The target is a MIP18 family-like domain-containing protein from a Euryarchaeota archaeon.

Target sequence: MKEAHRLLRDRTDPHGYPIRSEDILKSIVITDEGGVSLRVRPRMPHCPCCLFDLSLLSKEFLSSDAIKSVEILVVEIPGASDWNNALSISSSGL

Starting nanobody, numbered sequentially along the chain: QLQLVESGGGLVQPGGSLRLSCEASGFTSSYRFDYWYRQAPGKQRELVAFISSGGSTYYADSVKGRFTISRDNAKNTVYLQMNSLRPEDTAIYYCVTLVAYPLGIDFYWGKGTPVTVSS

Predicted starting complex, target first:
């Protein structure tokens, strides 16, 4: 579980904003079974690079042996369901 | 592989109209977002509009009420209808597609189609 916090500690979004900022990272849940669940409000809700970056974050978490599953859920923006559909598809073959 | 080809650009007088098209080839089904960007000489590239697979749309404030984005899924083509054109709309217009696949997300950019609005 220290690995999930390490991966977030110095990570910024594509516009240089820290992912851990309260404006962006709304919640994090880490289970003893290696599950990581994030609720994220993207700073730039119209930017494709922000959506792409969230898909990369999922892959970075899953590259660690300590992390067995990842869910990133977009919240609080217009069109969040479209983002979540794209993120669900992008992780479905991982 | 997936290619995006823009067309419909050209020279038009202020107050005129143009319809840009972006035809995608090399894929048939995916969850995607389609964007129009533009870049004027000496300026940074800016988002003009987008449309998602879910039907959500967005327009930059500078084009609201004048431009309309649409998609024809049967033709795999995205359109930008540009009305009441102004000289400040002069730019190279790019279509961009973000596509979600089971193993990730990819971007694809067209080569651009120039639009000149001048008397």
């Amino acid at each position: 579980m220290k690995e999930a916090h390490r991966l977030l500690r110095d990570r910024t979004d594509p516009h240089g904003y820290p992912i851990r900022s309260e404006d962006i990272l709304k919640s994090i849940v880490i289970t003893d079974e290696g599950g990581v669940s994030l609720r994220v409000r993207p700073r730039m809700p119209h930017c494709p690079c922000c959506l792409f970056d969230l898909s990369l974050l999922s892959k970075e978490f899953l590259s660690s042996d300590a992390i067995k599953s990842v869910e990133i859920l977009v919240v609080e923006i217009p069109g969040a369901s479209d983002w979540n559909n794209a993120l669900s598809i992008s992780s479905s073959g991982l | 592989q997936l290619q995006l080809v823009e067309s419909g650009g050209g020279l038009v007088q202020p107050g005129g109209s143009l319809r840009l098209s972006c035809e995608a080839s090399g894929f048939t089904s995916s969850y995607r977002f389609d964007y129009w960007y533009r870049q004027a000489p000496g300026k940074q590239r800016e988002l003009v509009a987008f449309i998602s697979s879910g039907g959500s749309t967005y327009y930059a404030d500078s084009v609201k009420g004048r431009f309309t984005i649409s998609r024809d899924n049967a033709k795999n083509t995205v359109y930008l209808q540009m009305n009441s054109l102004r000289p400040e709309d002069t730019a190279i217009y790019y279509c961009v597609t973000l596509v979600a696949y089971p193993l990730g997300i990819d971007f694809y950019w067209g080569k651009g189609t120039p639009v000149t609005v001048s008397s």

Every structure and binding effect described here is a computer prediction, not a measurement.

What does F50Q+A100F do to the starting nanobody, the first reference, whose Phe50 in CDR2 rests on target His46 and whose Ala100 in CDR3 meets target Ala86 and Ile89?

The pair is predicted to destabilize the complex severely and is dropped. No reliable pose emerges, so contacts cannot explain why. A large ring at position 100 may crowd the target helix, but either mutation could be responsible.

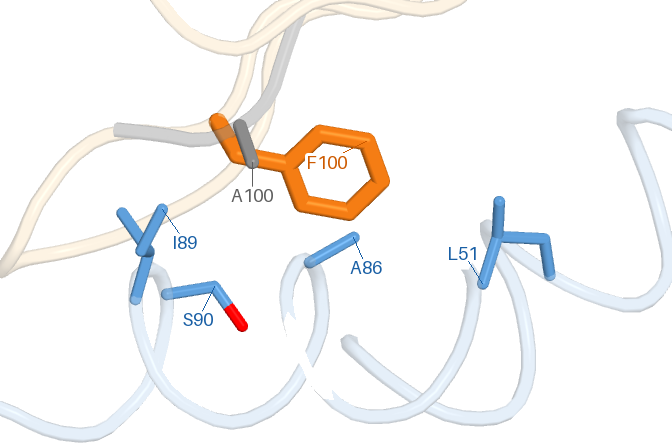
A100F beside target Leu51, Ala86, Ile89 and Ser90, with the old side chain gray, the new one orange and target residues blue. Each close-up shows one of several predicted models, with close polar atoms joined by dashes; the discussion ignores those that don't recur across predictions.

How does S52G+P102L+G104A fare, given that binder Ser52 hydrogen-bonds to target Asp82, while Pro102 and Gly104 bond backbone to backbone with target Gly93 and Ser90, respectively?

It scores below the reference. All three new residues only graze the target, and their predecessors' hydrogen bonds are gone. Gains elsewhere, including a backbone bond from binder Leu103 to target Ser90, apparently fail to compensate.

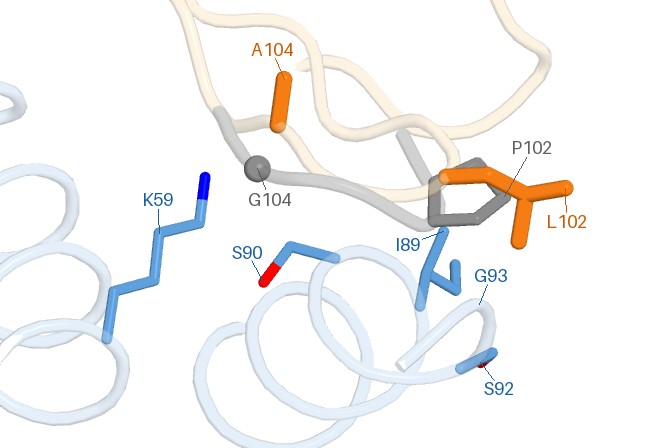
P102L and G104A near target Lys59, Ser90 and Gly93.

Binder Phe50 touches target His46, and Leu98 in CDR3 lies against target Pro48 and Leu51. What follows from F50L+L98H?

The predicted effect is strongly negative, and the binder cannot be placed with confidence. A polar histidine may suit that nonpolar patch poorly, though the loss of the Phe50 ring could matter as much.

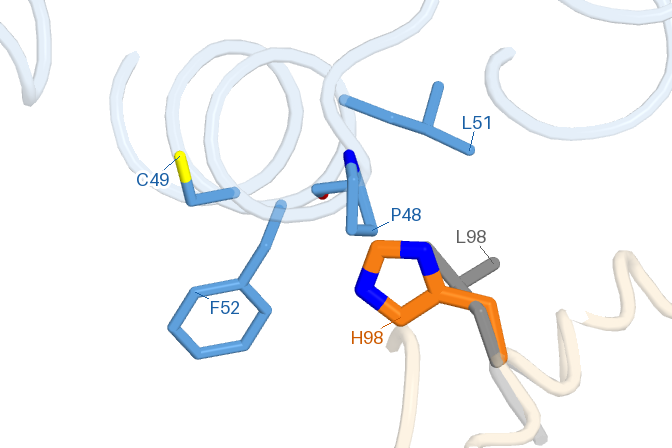
L98H with target Pro48, Cys49, Leu51 and Phe52.

What about Y35L+A100V+I105L? In the reference, Tyr35 of CDR1 covers target Pro48, Ala100 meets target Ala86 and Ile89, and Ile105 of CDR3 sits among target Leu51, Phe52, Ser55 and Ser90.

This variant scores far below the reference, with no dependable structure to inspect. All the replacements are hydrophobic, which suggests that shape matters at one or more of these sites.

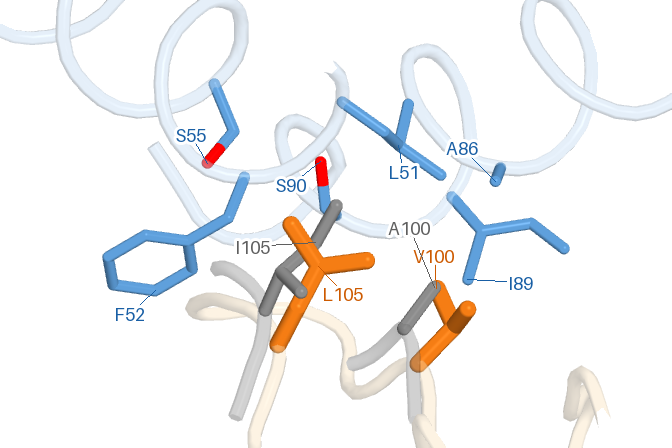
I105L and A100V among target Leu51, Phe52, Ala86 and Ile89.

In CDR3, Leu103 touches target Gly93 and hydrogen-bonds through its backbone to target Lys59. What is the effect of L103R?

The predicted effect is neutral, and the reference stays. Arginine gives up the Gly93 contact but keeps the bond to Lys59, so this position probably contributes mainly through its backbone.

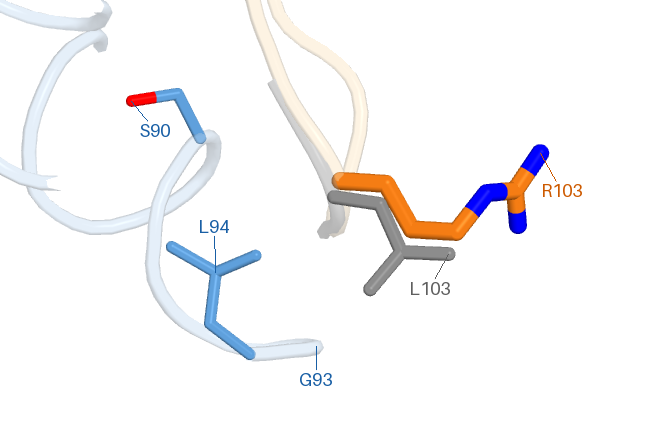
L103R next to target Ser90, Gly93 and Leu94.

Ser53 in CDR2 has no lasting contact with the target. How does S53P compare with the reference?

It is predicted to stabilize the complex and becomes the new reference. Pro53 leans on target Asp82, while binder Phe33 reaches target Ala86 and binder Tyr37 reaches target Pro48. Asp82 loses its packing with binder Ser52 and its hydrogen bond to binder Ser56. Proline restricts the backbone, so it may hold the loop in a useful shape as well as adding a contact.

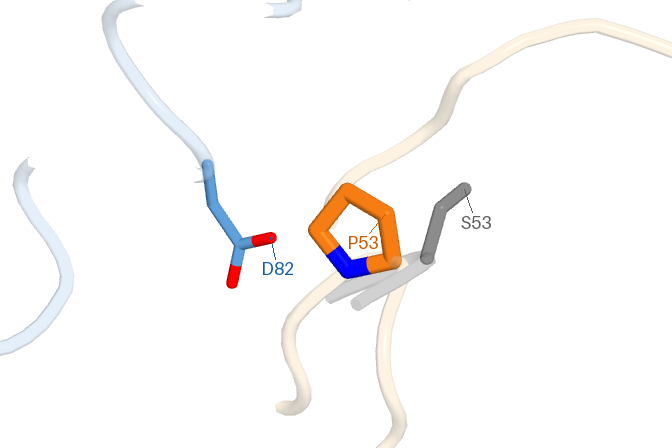
S53P beside target Asp82.

What happens with Y31K+P53N+P102Q? Tyr31 in CDR1 hydrogen-bonds to target Asp82 and Asn85 and lies along Asn85, Ala86 and Ile89. Binder Pro53 touches target Asp82, and Pro102 has its backbone bond to target Gly93.

A large destabilization is predicted, and no trustworthy pose shows the cause. Exchanging an aromatic ring and two prolines for flexible polar residues plausibly costs both packing and loop rigidity.

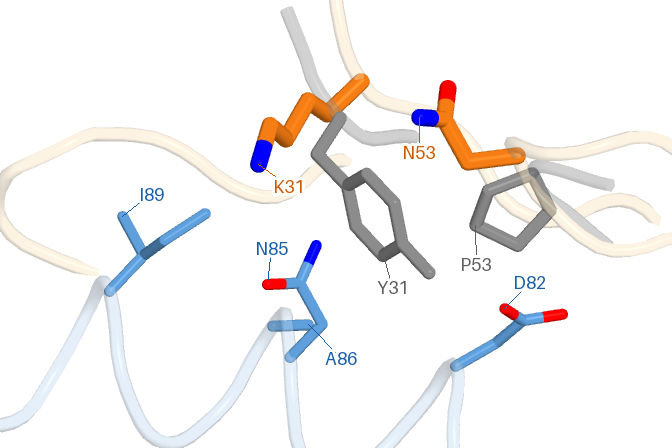
Y31K and P53N with target Asp82, Asn85, Ala86 and Ile89.

How does Y31L alone perform, replacing the tyrosine that bonds to target Asp82 and Asn85 and lies along their helix?

The variant scores below the reference. Leucine still touches target Asn85, Ala86 and Ile89 but lacks the tyrosine's hydrogen bonds, while the backbone of binder Gly54 gains one to Asp82. A branched side chain may cover this helix less well than a flat ring.

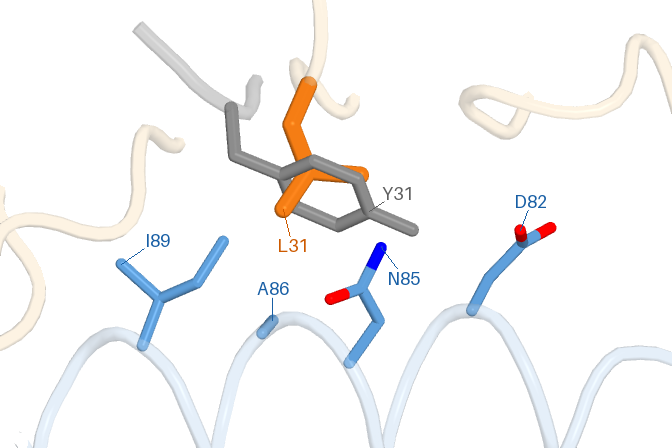
Y31L against target Asp82, Asn85, Ala86 and Ile89.

And Y31M, which puts an unbranched chain in place of that same tyrosine on the target helix?

Here the predicted effect is also negative, so Tyr31 stays. Methionine reproduces leucine's contacts, and binder Gly54 again bonds to target Asp82. Hydrophobic character alone seems insufficient at this position.

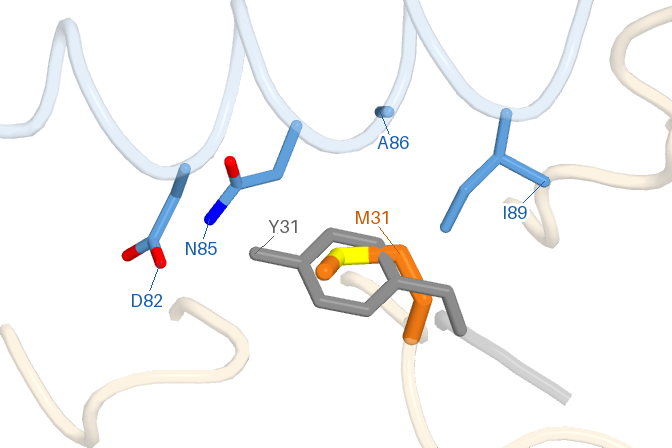
Y31M against target Asp82, Asn85, Ala86 and Ile89.

Where does L98G+L103G+I105L land? Binder Leu98 touches target Pro48 and Leu51, Leu103 engages target Lys59 and Gly93, and Ile105 now contacts target Leu51, Phe52, Ser55, Ala86 and Ser90.

It is predicted to destabilize the complex. Gly98 makes no steady contact, and Leu105 retains only Leu51 and Ala86. Gly103 keeps the Lys59 bond and adds a backbone bond to Ser90, while binder Pro102 loses its bond to Gly93. Thinner hydrophobic packing at positions 98 and 105 is the likeliest cost.

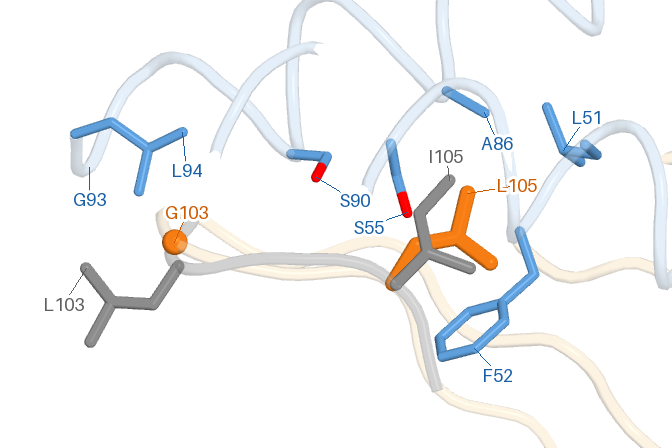
I105L and L103G with target Leu51, Phe52, Ala86, Ser90 and Gly93.

What does Y58H+L103G+I105M do, where Tyr58 of CDR2 rests on target His46, Leu103 meets target Lys59 and Gly93, and Ile105 sits between the target helices bearing Leu51 and Ala86?

This combination scores above the reference, and all three mutations are carried forward. His58 stays on His46, and Met105 keeps every isoleucine contact while also reaching target Leu87. Gly103 again bonds to target Lys59 and Ser90, and binder Pro102 again lets go of Gly93. Methionine's reach or glycine's backbone freedom could explain the gain, but this variant cannot separate them.

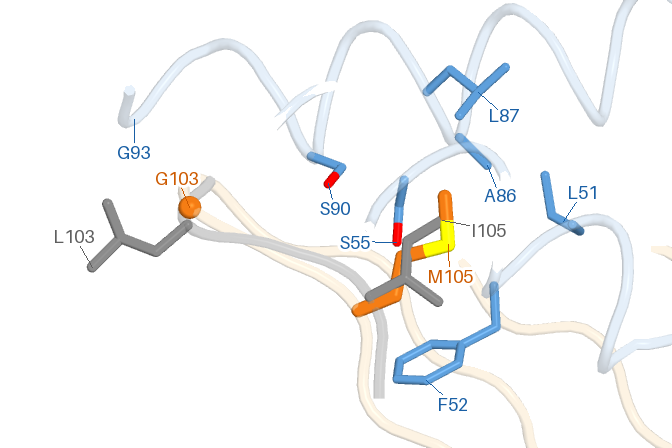
I105M and L103G with target Leu51, Phe52, Leu87, Ser90 and Gly93.

With binder His58 lying against target His46, what comes of the reversal H58Y?

It scores level with the reference, so His58 remains. Tyrosine touches the same residue, suggesting that either ring serves and that the preceding gain arises in CDR3.

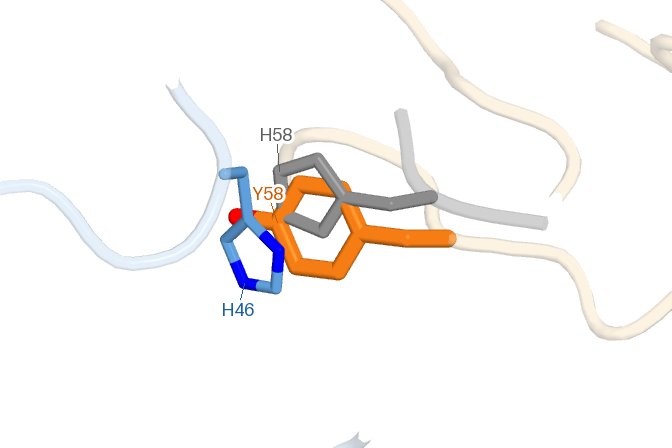
H58Y beside target His46.

How does the complex respond to F33I+Y35M+Y101S? Phe33 in CDR1 contacts target Leu51, Asp82, Trp83 and Ala86, Tyr35 covers target Pro48, and Tyr101 in CDR3 only brushes target Ile89 and Ser90.

The predicted effect is negative. Ile33 merely skims Pro48 and Leu51, whereas Met35 and Ser101 touch what their predecessors do. Binder Phe50 picks up Pro48, and binder Pro53 leaves Asp82. The missing Phe33 ring is the leading suspect, although it is not tested alone.

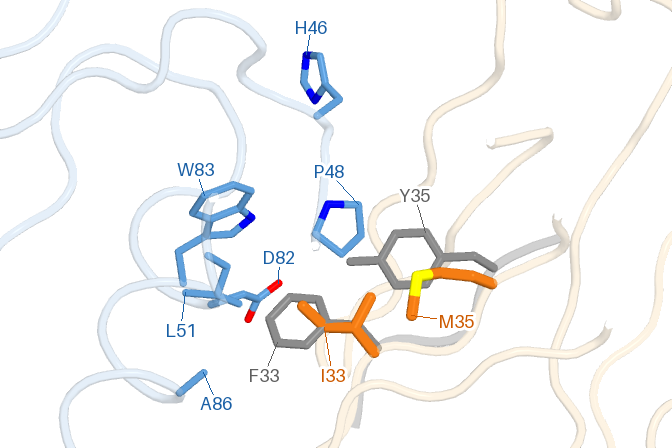
F33I and Y35M near target Pro48, Leu51, Asp82 and Trp83.

Binder Pro53 touches target Asp82, and Met105 extends between the target helices as far as Leu87. What results when P53S+M105I restores both starting residues?

Predicted stability is essentially unchanged, and the reference is kept. Ser53 loses Asp82 and Ile105 loses Leu87, while the binder's framework Leu47 gains target His46. These contacts do not readily explain the tie, given proline's earlier benefit. The result points indirectly to Gly103 as a useful mutation.

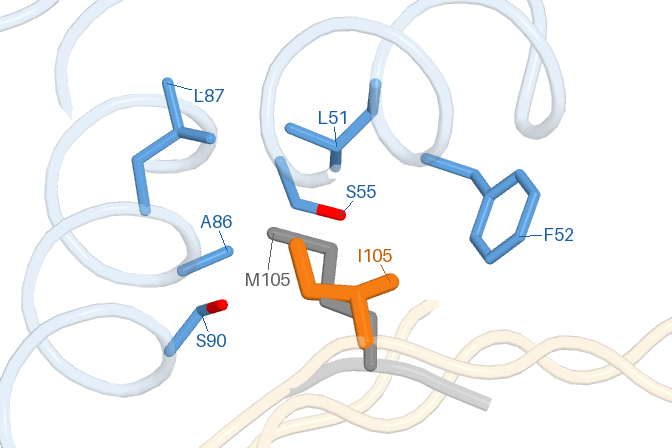
M105I among target Leu51, Phe52, Ser55, Ala86, Leu87 and Ser90.

In CDR2, Ser52 hydrogen-bonds to target Asp82 and Gly54 hardly reaches it. What is predicted for S52N+G54S?

The pair is predicted to stabilize the complex and gives the new reference. Asn52 rests against Asp82 without the old hydrogen bond, while Ser54 bonds to it through both backbone and side chain. An amide NH and a hydroxyl are good partners for a carboxylate, which may explain the gain, though neither mutation is tested separately.

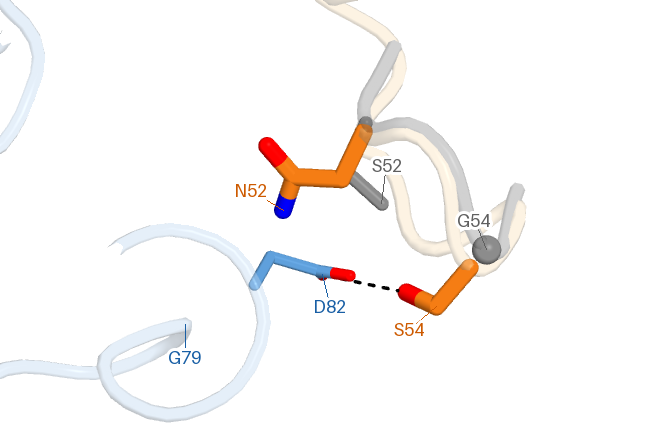
S52N and G54S with target Gly79 and Asp82.

What does Y31F do, now that binder Tyr31 hydrogen-bonds to target Asn85 and to the side chain and backbone of Asp82, while lying on Asn85, Ala86 and Ile89?

The variant scores about the same as the reference, and Tyr31 is retained. Phenylalanine preserves the packing without any of those hydrogen bonds. Since leucine and methionine both fall short here, the aromatic ring probably matters more than the hydroxyl.

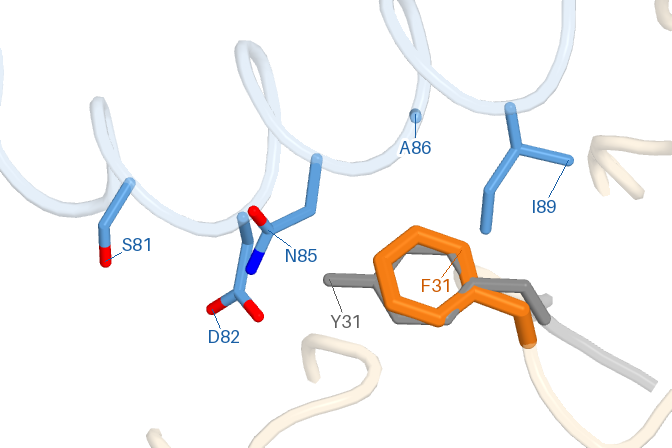
Y31F with target Asp82, Asn85, Ala86 and Ile89.

The best design overall carries S52N+S53P+G54S+Y58H+L103G+I105M. It scores far above the starting nanobody, and its interface is predicted with confidence.

Final sequence: QLQLVESGGGLVQPGGSLRLSCEASGFTSSYRFDYWYRQAPGKQRELVAFINPSGSTHYADSVKGRFTISRDNAKNTVYLQMNSLRPEDTAIYYCVTLVAYPGGMDFYWGKGTPVTVSS

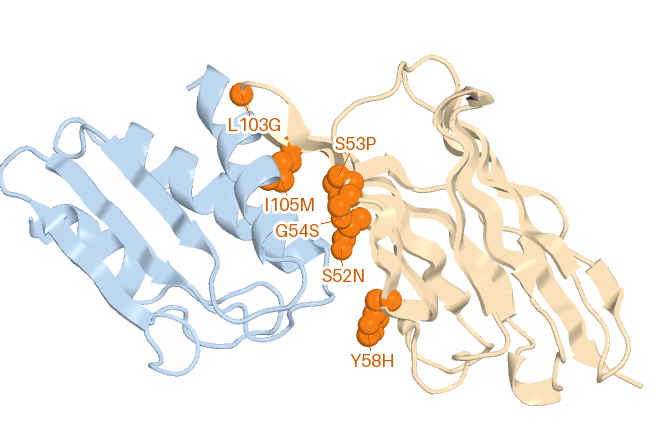
The whole final complex, with the target pale blue, the binder pale orange and side chains that differ from the start as orange spheres.

Against this target, the predictions favor aromatic and hydrophobic cover for the helices. That means a ring at binder position 31 along target Asn85, Ala86 and Ile89, and probably Phe33 against target Leu51 and Trp83. Binder Tyr35, Leu98 and Phe107 surround target Pro48, and methionine or isoleucine at position 105 fits between the helices. Target His46 is met by binder Phe50 and either histidine or tyrosine at position 58.

The favored polar contacts come from a CDR2 that cups target Asp82 with Asn52, Pro53 and the hydrogen-bonding Ser54, and from glycines at binder positions 103 and 104, whose backbones between them engage target Lys59 and Ser90.

The clearest thing to avoid is an aliphatic residue at binder position 31. The predictions also disfavor removing the rings at 33, 35 or 50, replacing Leu98 or Pro102, enlarging Ala100 or Gly104, and placing leucine at 105, but those warnings rest on combined mutations whose individual effects remain uncertain.